# Side-chain swaps in a nanobody against thioredoxin

The target is thioredoxin from the beetle *Callosobruchus maculatus*: MVTPVKGKEELESHLRSAGKKLVVVEFYASWCHTCQKMGQKFEEVKNEFPDVIFLKVDVDENVELSQEYEITNMPTYILFKRNEVVGSFTGNKVETLSKLITQKLLGQN

The starting binder is a nanobody of 122 residues: QVQLQESGGGLVQAGGSLRLSCAASGNIGIIVLMGWYRQAPGKEREFVASISINGFKIYADSVKGRFTISRDNAKNTVYLQMNSLKPEDTAVYYCAVYVDYRSYSPSENNYWGQGTQVTVSS

Computed backbone of the complex, before any changes:
Amino acid sequence: MVTPVKGKEELESHLRSAGKKLVVVEFYASWCHTCQKMGQKFEEVKNEFPDVIFLKVDVDENVELSQEYEITNMPTYILFKRNEVVGSFTGNKVETLSKLITQKLLGQN
Amino acid sequence: QVQLQESGGGLVQAGGSLRLSCAASGNIGIIVLMGWYRQAPGKEREFVASISINGFKIYADSVKGRFTISRDNAKNTVYLQMNSLKPEDTAVYYCAVYVDYRSYSPSENNYWGQGTQVTVSS
Repeated sequence: MVTPVKGKEELESHLRSAGKKLVVVEFYASWCHTCQKMGQKFEEVKNEFPDVIFLKVDVDENVELSQEYEITNMPTYILFKRNEVVGSFTGNKVETLSKLITQKLLGQN
Repeated sequence: QVQLQESGGGLVQAGGSLRLSCAASGNIGIIVLMGWYRQAPGKEREFVASISINGFKIYADSVKGRFTISRDNAKNTVYLQMNSLKPEDTAVYYCAVYVDYRSYSPSENNYWGQGTQVTVSS
């Protein structure tokens, strides 16, 4: 099950403790139909990448975070490595998300 | 350190097949991902295919349906079966892996092979 995050301090704690591991954060809302469909697929992606940390942020419960990362469309996935944003994806194609994750593990440092 | 050795490249006519292999050796830890990239002269290295330790496979759109990736976890070896080859597939093919050492944290977790040439003549 993907770990929900409440608040900026908790997100930053996860990012600090991740070390050099890739962290994937899903920004979603409960009323978002695309997010509901992608949420199940996001859990499946988590199971295929056990060395990656997966988090989710409800934008209605985390207004400061949604503003900081300029979330305008959902779902949005932001990838972090070493506390830095290394990629992002907004949309409903799980294959695109999986490919982005794979490229950040195999082809990037 | 992980060392990767590719084999199986060569010259083949369009429509033909080749099978690439890549064996990992050294301090290999747990190889979470194995995959293939390719680079044609004057172009950027591009993703071809990957396979996770659990068998989850990803392909680039340009090779989907023609290439099949597989791995033998006991031999730490990844294979790329390339069928219906086209001149556009001509490139140096590089093996890549991503390794989890669990409690050991090296400066890098991904490793590259030296490459094997695949040439597809029309």

The site on the target combines a hydrophobic patch (Phe49, Pro50, Leu105 and Leu106, with Gly107 alongside) with charged residues, including Lys20, Glu48, Asp51 and Lys99. The nanobody meets it with all three binding loops, CDR1 to CDR3, and part of its framework. Numbering is sequential along each chain and follows no antibody scheme.

All structures and outcomes here are computed rather than measured, so real binding may differ. Each variant is compared with its parent, the best design up to that point.

## Tyrosine 98 to aspartate

Tyr98, in CDR3, hydrogen bonds to target Asp51 and rests against both that residue and Leu105. The predicted effect of swapping it for aspartate is a large loss of binding.

The variant cannot be placed on the target with confidence, so its contacts are unknown. Plausibly, the swap both removes a well-fitted ring and brings a negative charge toward the acidic Asp51. Tyrosine stays.

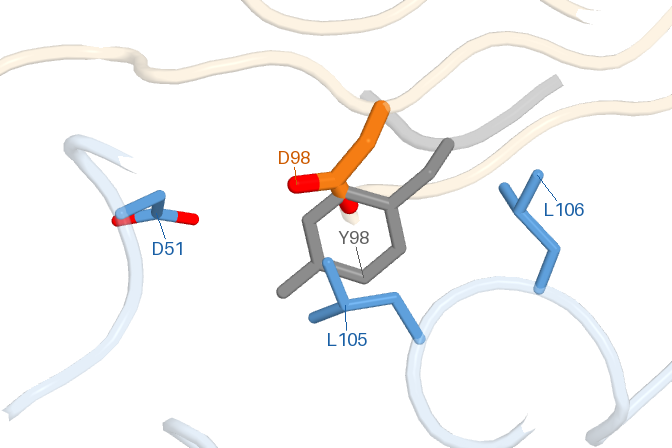
Tyrosine 98 to aspartate, with the old side chain in gray, the new one in orange, and target Asp51, Leu105 and Leu106 in blue. Here and below, any dashes link polar atoms that lie close in one sampled model; only those that persist from model to model count as bonds in the text.

## Glutamate 108 to glutamine

Glu108 of CDR3 only grazes target Lys20. Changing it to glutamine pushes predicted binding neither up nor down.

The glutamine finds no lasting partner, and the contacts that shift elsewhere bring no net benefit. The charge seems to matter little in this parent, which is retained.

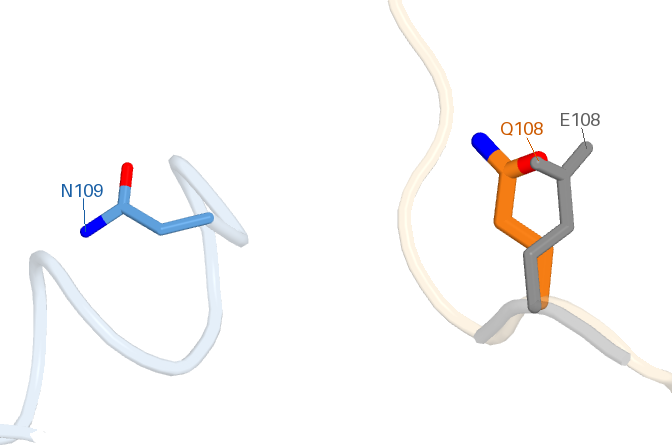
Glutamate 108 to glutamine, shown with the target's Asn109.

## Asparagine 110 to tyrosine

Asn110, in CDR3, hydrogen bonds to the backbone of target Leu106. With tyrosine here, modelled binding improves.

The ring gives up that bond and lies against target Leu106 and Gly107. Glycine has no side chain, so it probably leaves room for a flat ring to approach closely. The wider interface also adjusts: binder Val32 reaches target Pro50 and binder Phe47 reaches target Lys99, while a few other contacts lapse. This variant becomes the parent.

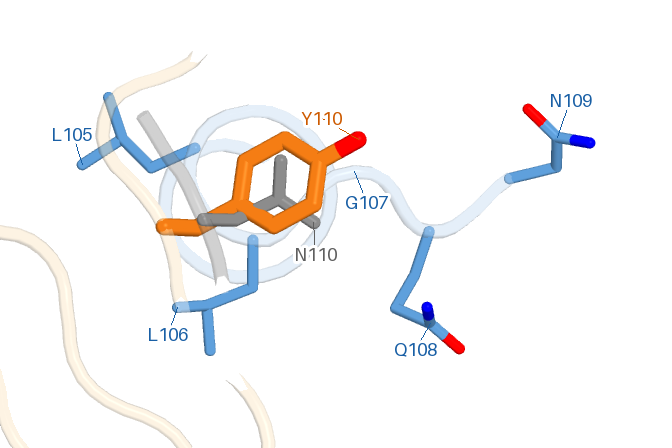
Asparagine 110 to tyrosine, beside the target stretch from Leu105 to Asn109.

## Serine 52 to threonine

Ser52, in CDR2, makes only glancing contact with target Glu48. Threonine, placed in the parent, shifts computed binding favorably.

Thr52 hydrogen bonds to target Glu48 and sits against Phe49. Threonine keeps the hydroxyl and adds a methyl group, which may both steady the side chain and supply nonpolar contact. The swap is carried forward.

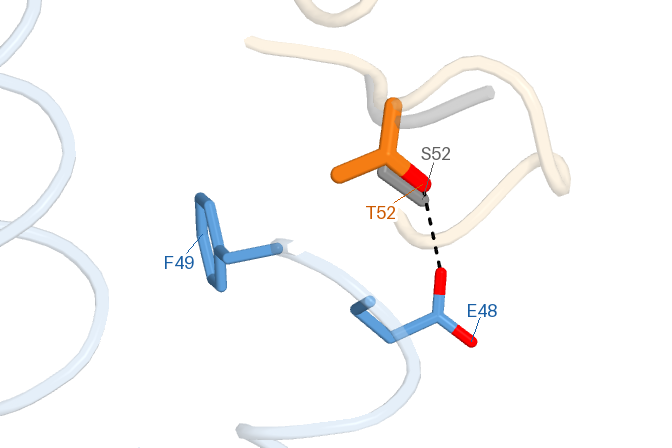
Serine 52 to threonine, with target Glu48 and Phe49.

## Asparagine 109 to tyrosine

The binder's Asn109, in CDR3, hydrogen bonds to target Lys20. In the prediction, the tyrosine variant looks like a long step backward.

The ring leans on the lysine, but the hydrogen bond is gone. A compact polar group apparently serves this spot better than a bulky aromatic one, and the parent keeps asparagine.

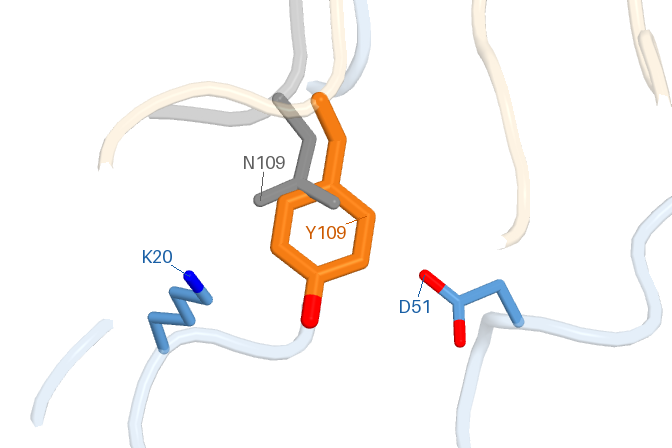
Asparagine 109 to tyrosine, with target Lys20 and Asp51.

## Threonine 52 to leucine, tyrosine 98 to histidine and tyrosine 110 to histidine

In the parent, Thr52 engages target Glu48 and Phe49, Tyr98 engages Asp51 and Leu105, and Tyr110 covers Leu106 and Gly107. Together, these swaps are expected to reduce binding sharply.

No reliable arrangement of the complex emerges. Leucine lacks the threonine hydroxyl, and each histidine is smaller than the tyrosine it replaces, so several anchors may weaken at once. The loss cannot be assigned to one swap, and none is kept.

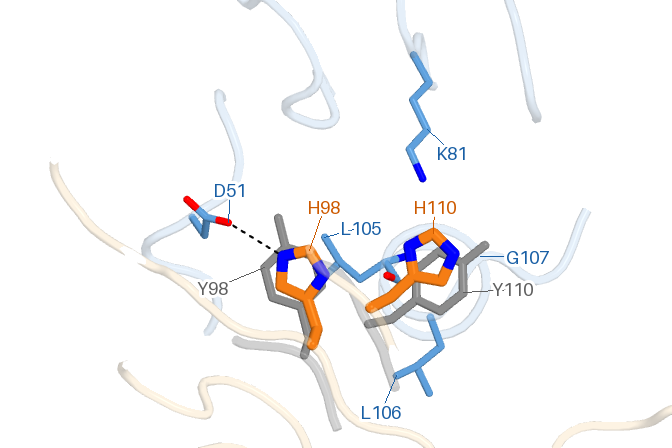
Tyrosines 98 and 110 to histidine, with target Asp51, Lys81 and Leu105 to Gly107.

## Valine 32 to threonine, asparagine 54 to leucine and tyrosine 59 to phenylalanine

Val32 of CDR1 rests on target Pro50. In CDR2, Asn54 hydrogen bonds to the backbone of target Asn47, while Tyr59 has no consistent partner. The combination moves predicted binding essentially nowhere.

Thr32 now touches and hydrogen bonds to target Asp51, while binder Tyr98 loses its bond to that residue. Leu54 merely brushes target Asn47 and Glu48, as Phe59 does Glu95 and Lys99. Gains and losses may cancel, and the parent stands.

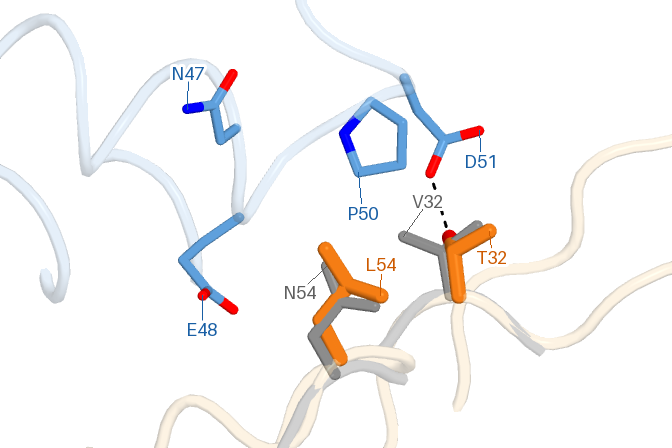
Valine 32 to threonine and asparagine 54 to leucine, with target Asn47, Glu48, Pro50 and Asp51.

## Phenylalanine 56 to leucine

Phe56, in CDR2, lies against target Glu48 and Ser98. With leucine in its place, computed binding holds.

Leu56 retains only the Glu48 contact, which suggests that an aromatic ring is dispensable here. The swap is not adopted.

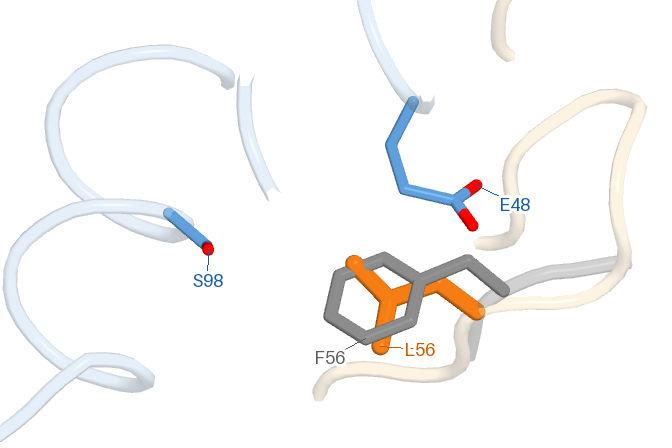
Phenylalanine 56 to leucine, with target Glu48 and Ser98.

## Valine 97 to methionine

Val97 of CDR3 scarcely reaches target Leu106. Putting methionine into the parent leaves predicted binding where it was.

The longer side chain makes the same faint contact, so its extra length probably goes unused by the target. Valine remains.

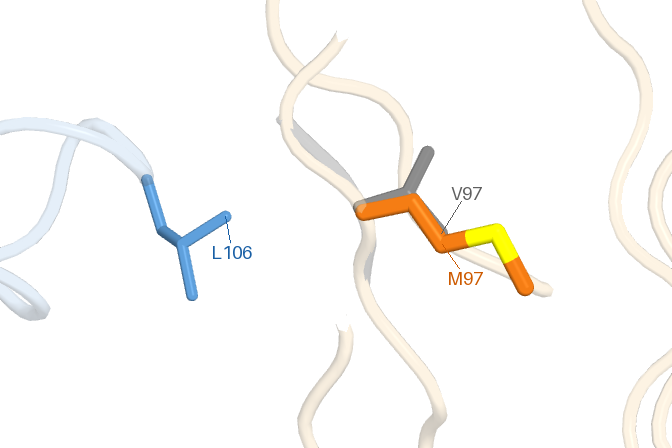
Valine 97 to methionine, near target Leu106.

## Aspartate 100 to lysine

Asp100, in CDR3, sits close to target Asp51, which is also negatively charged. The lysine variant looks like an improvement in modelled binding.

Lys100 lies against Asp51, although no salt bridge appears. The likeliest explanation is relief of repulsion, perhaps helped by a general attraction between opposite charges. This variant is the new parent.

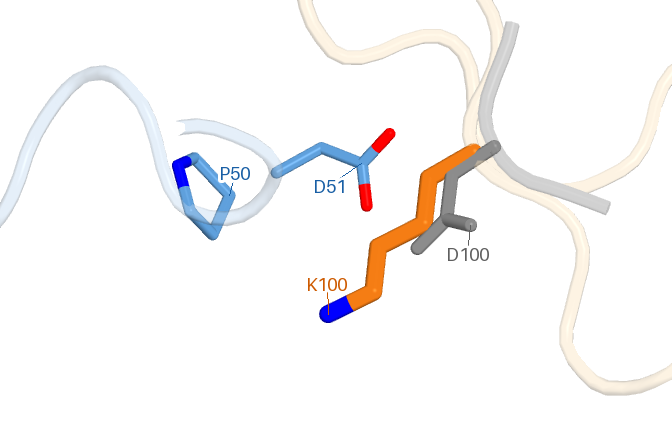
Aspartate 100 to lysine, with target Pro50 and Asp51.

## Valine 97 to isoleucine, tyrosine 98 to valine and asparagine 109 to aspartate

Within CDR3, Val97 skims target Leu106, Tyr98 contacts target Asp51 and Leu105, and Asn109 hydrogen bonds to target Lys20. The computed effect of the three swaps is a steep drop in binding.

Ile97 stays marginal. Val98 touches target Leu105 and Leu106 but loses Asp51, while Asp109 forms a salt bridge with target Lys20. Losing the tyrosine is a reasonable suspect, given the earlier result with aspartate at 98, but this variant does not isolate it. All three swaps are dropped.

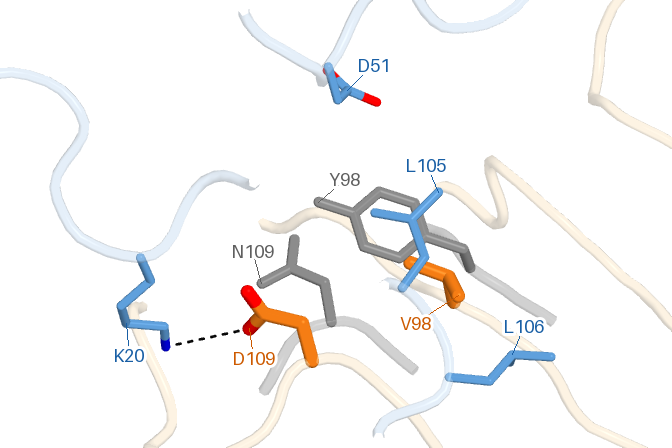
Tyrosine 98 to valine and asparagine 109 to aspartate, with target Lys20, Asp51, Leu105 and Leu106.

## Tyrosine 110 to leucine

Binder Tyr110 spans target Leu106 and Gly107. Leucine pushes predicted binding far downward.

Leu110 still meets Leu106 but misses Gly107. Contacts also shift elsewhere, with framework residues Tyr37 and Phe47 parting from target Gln108 and Lys99, respectively. Hydrophobicity alone seems insufficient here, and the reach and flat face of the ring probably matter. Tyrosine is retained.

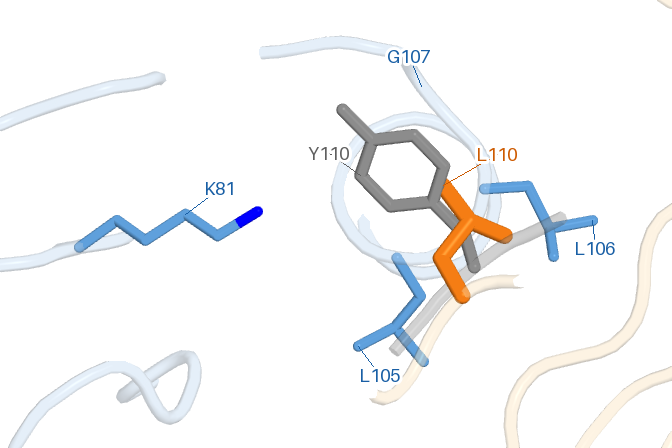
Tyrosine 110 to leucine, with target Lys81, Leu105, Leu106 and Gly107.

## Asparagine 54 to glutamate, lysine 100 to arginine and tyrosine 110 to alanine

In this parent, Asn54 rests on target Glu48, Lys100 on Asp51, and Tyr110 on Leu106 and Gly107. With all three replaced, modelled binding worsens greatly.

Glu54 has no stable contact, perhaps because target Glu48 repels it, and Ala110 reaches only Leu106. Salt bridges form from Arg100 to target Asp51 and from binder Asp61 to target Lys99, yet they do not compensate. The result fits a need for tyrosine at 110, though the other swaps may contribute. The parent is unchanged.

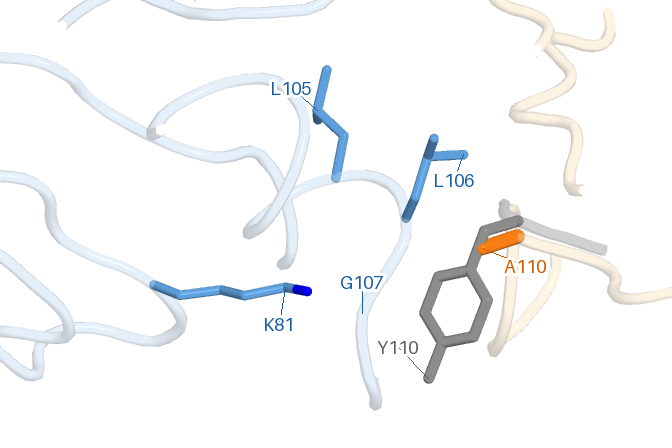
Tyrosine 110 to alanine, with target Lys81, Leu105, Leu106 and Gly107.

## Isoleucine 58 to leucine

Ile58, in CDR2, sits against Ser98 and Lys99 on a target helix. Leucine at this position leaves expected binding about the same.

Leu58 keeps both contacts and adds target Glu95. The two isomers seem to fill the space similarly well, and isoleucine stays.

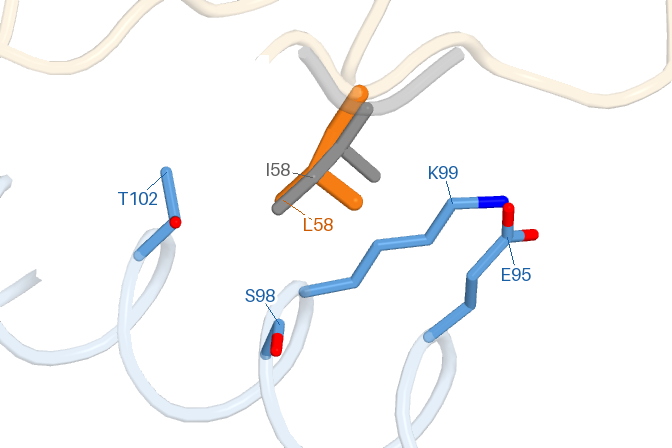
Isoleucine 58 to leucine, with target Glu95, Ser98, Lys99 and Thr102.

## Phenylalanine 56 to tyrosine

In the current parent, Phe56 contacts target Glu48. The tyrosine variant looks like a wash in the prediction.

Tyr56 also touches target Ser98, but its hydroxyl finds no hydrogen bond across the interface, which may explain the indifference. The swap is set aside.

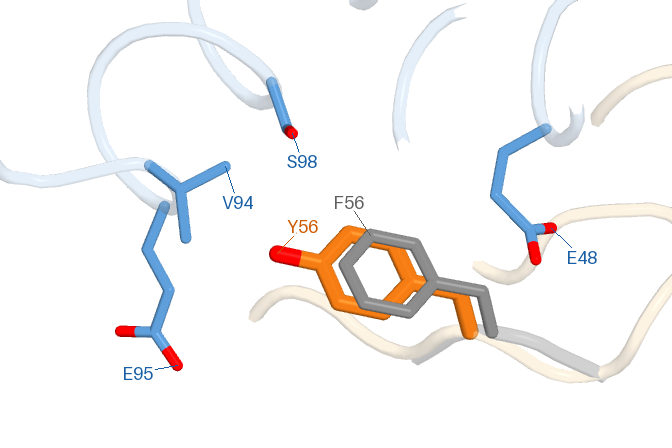
Phenylalanine 56 to tyrosine, with target Glu48, Val94, Glu95 and Ser98.

## Valine 32, phenylalanine 56 and isoleucine 58, each to leucine

Binder Val32 touches target Pro50, Phe56 touches Glu48, and Ile58 touches Ser98 and Lys99. The predicted effect of the three leucines is to improve binding.

Leu32 extends across target Pro50 and Asp51, while Leu56 and Leu58 keep their predecessors' partners. Binder Asp61 gains a salt bridge to target Lys99, and binder Asn54 no longer rests on target Glu48. The swaps at 56 and 58 were each neutral alone, the former in an earlier parent. The longer reach of Leu32 is therefore one possible explanation, but it is never tested alone and the three may act together. All are kept.

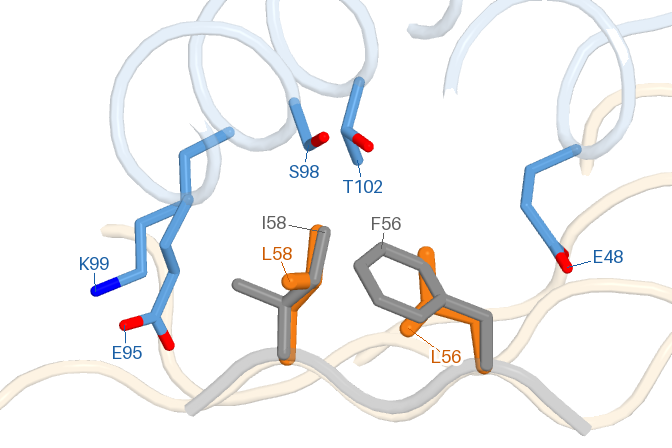
Isoleucine 58 and phenylalanine 56 to leucine, with target Glu48, Glu95, Ser98, Lys99 and Thr102.

## The resulting design

The best design carries Leu32, Thr52, Leu56, Leu58, Lys100 and Tyr110. Its interface is modelled with confidence, and it is predicted to bind far better than the starting nanobody.

Its sequence is: QVQLQESGGGLVQAGGSLRLSCAASGNIGIILLMGWYRQAPGKEREFVASITINGLKLYADSVKGRFTISRDNAKNTVYLQMNSLKPEDTAVYYCAVYVKYRSYSPSENYYWGQGTQVTVSS

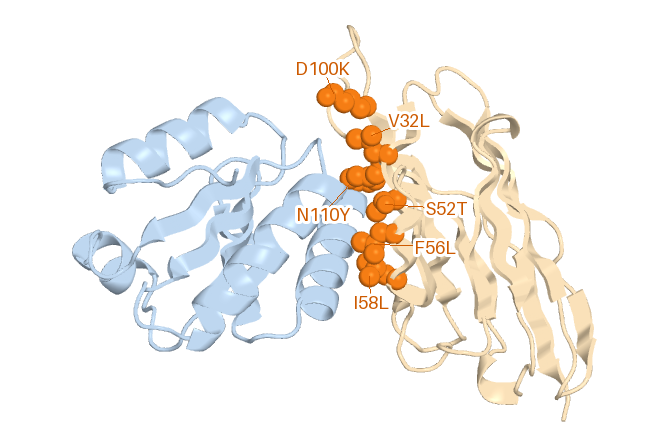
The whole final complex, with the target in pale blue, the binder in pale orange and the side chains that differ from the start as orange spheres.

## What this target wants from a binder

The predictions favor an interface anchored by CDR3. Binder position 98 calls for a tyrosine that can both hydrogen bond to target Asp51 and lie on Leu105. Position 110 calls for another, covering target Leu106 and Gly107. At 109, a small polar partner for target Lys20 is preferred, and at 100, lysine suits the neighborhood of target Asp51 better than aspartate does.

In CDR2, the predictions favor threonine at 52, which serves both target Glu48 and Phe49. Binder positions 56 and 58 tolerate the similar, largely nonpolar side chains tried, and leucines there help in combination with leucine at 32 in CDR1.

The predictions argue against replacing either anchoring tyrosine with a smaller residue, placing an acid near target Asp51, or trading the hydrogen bond at binder position 109 for bulk. They also caution against judging a swap by added contacts, since even a new salt bridge does not rescue the variants that lose one of those tyrosines.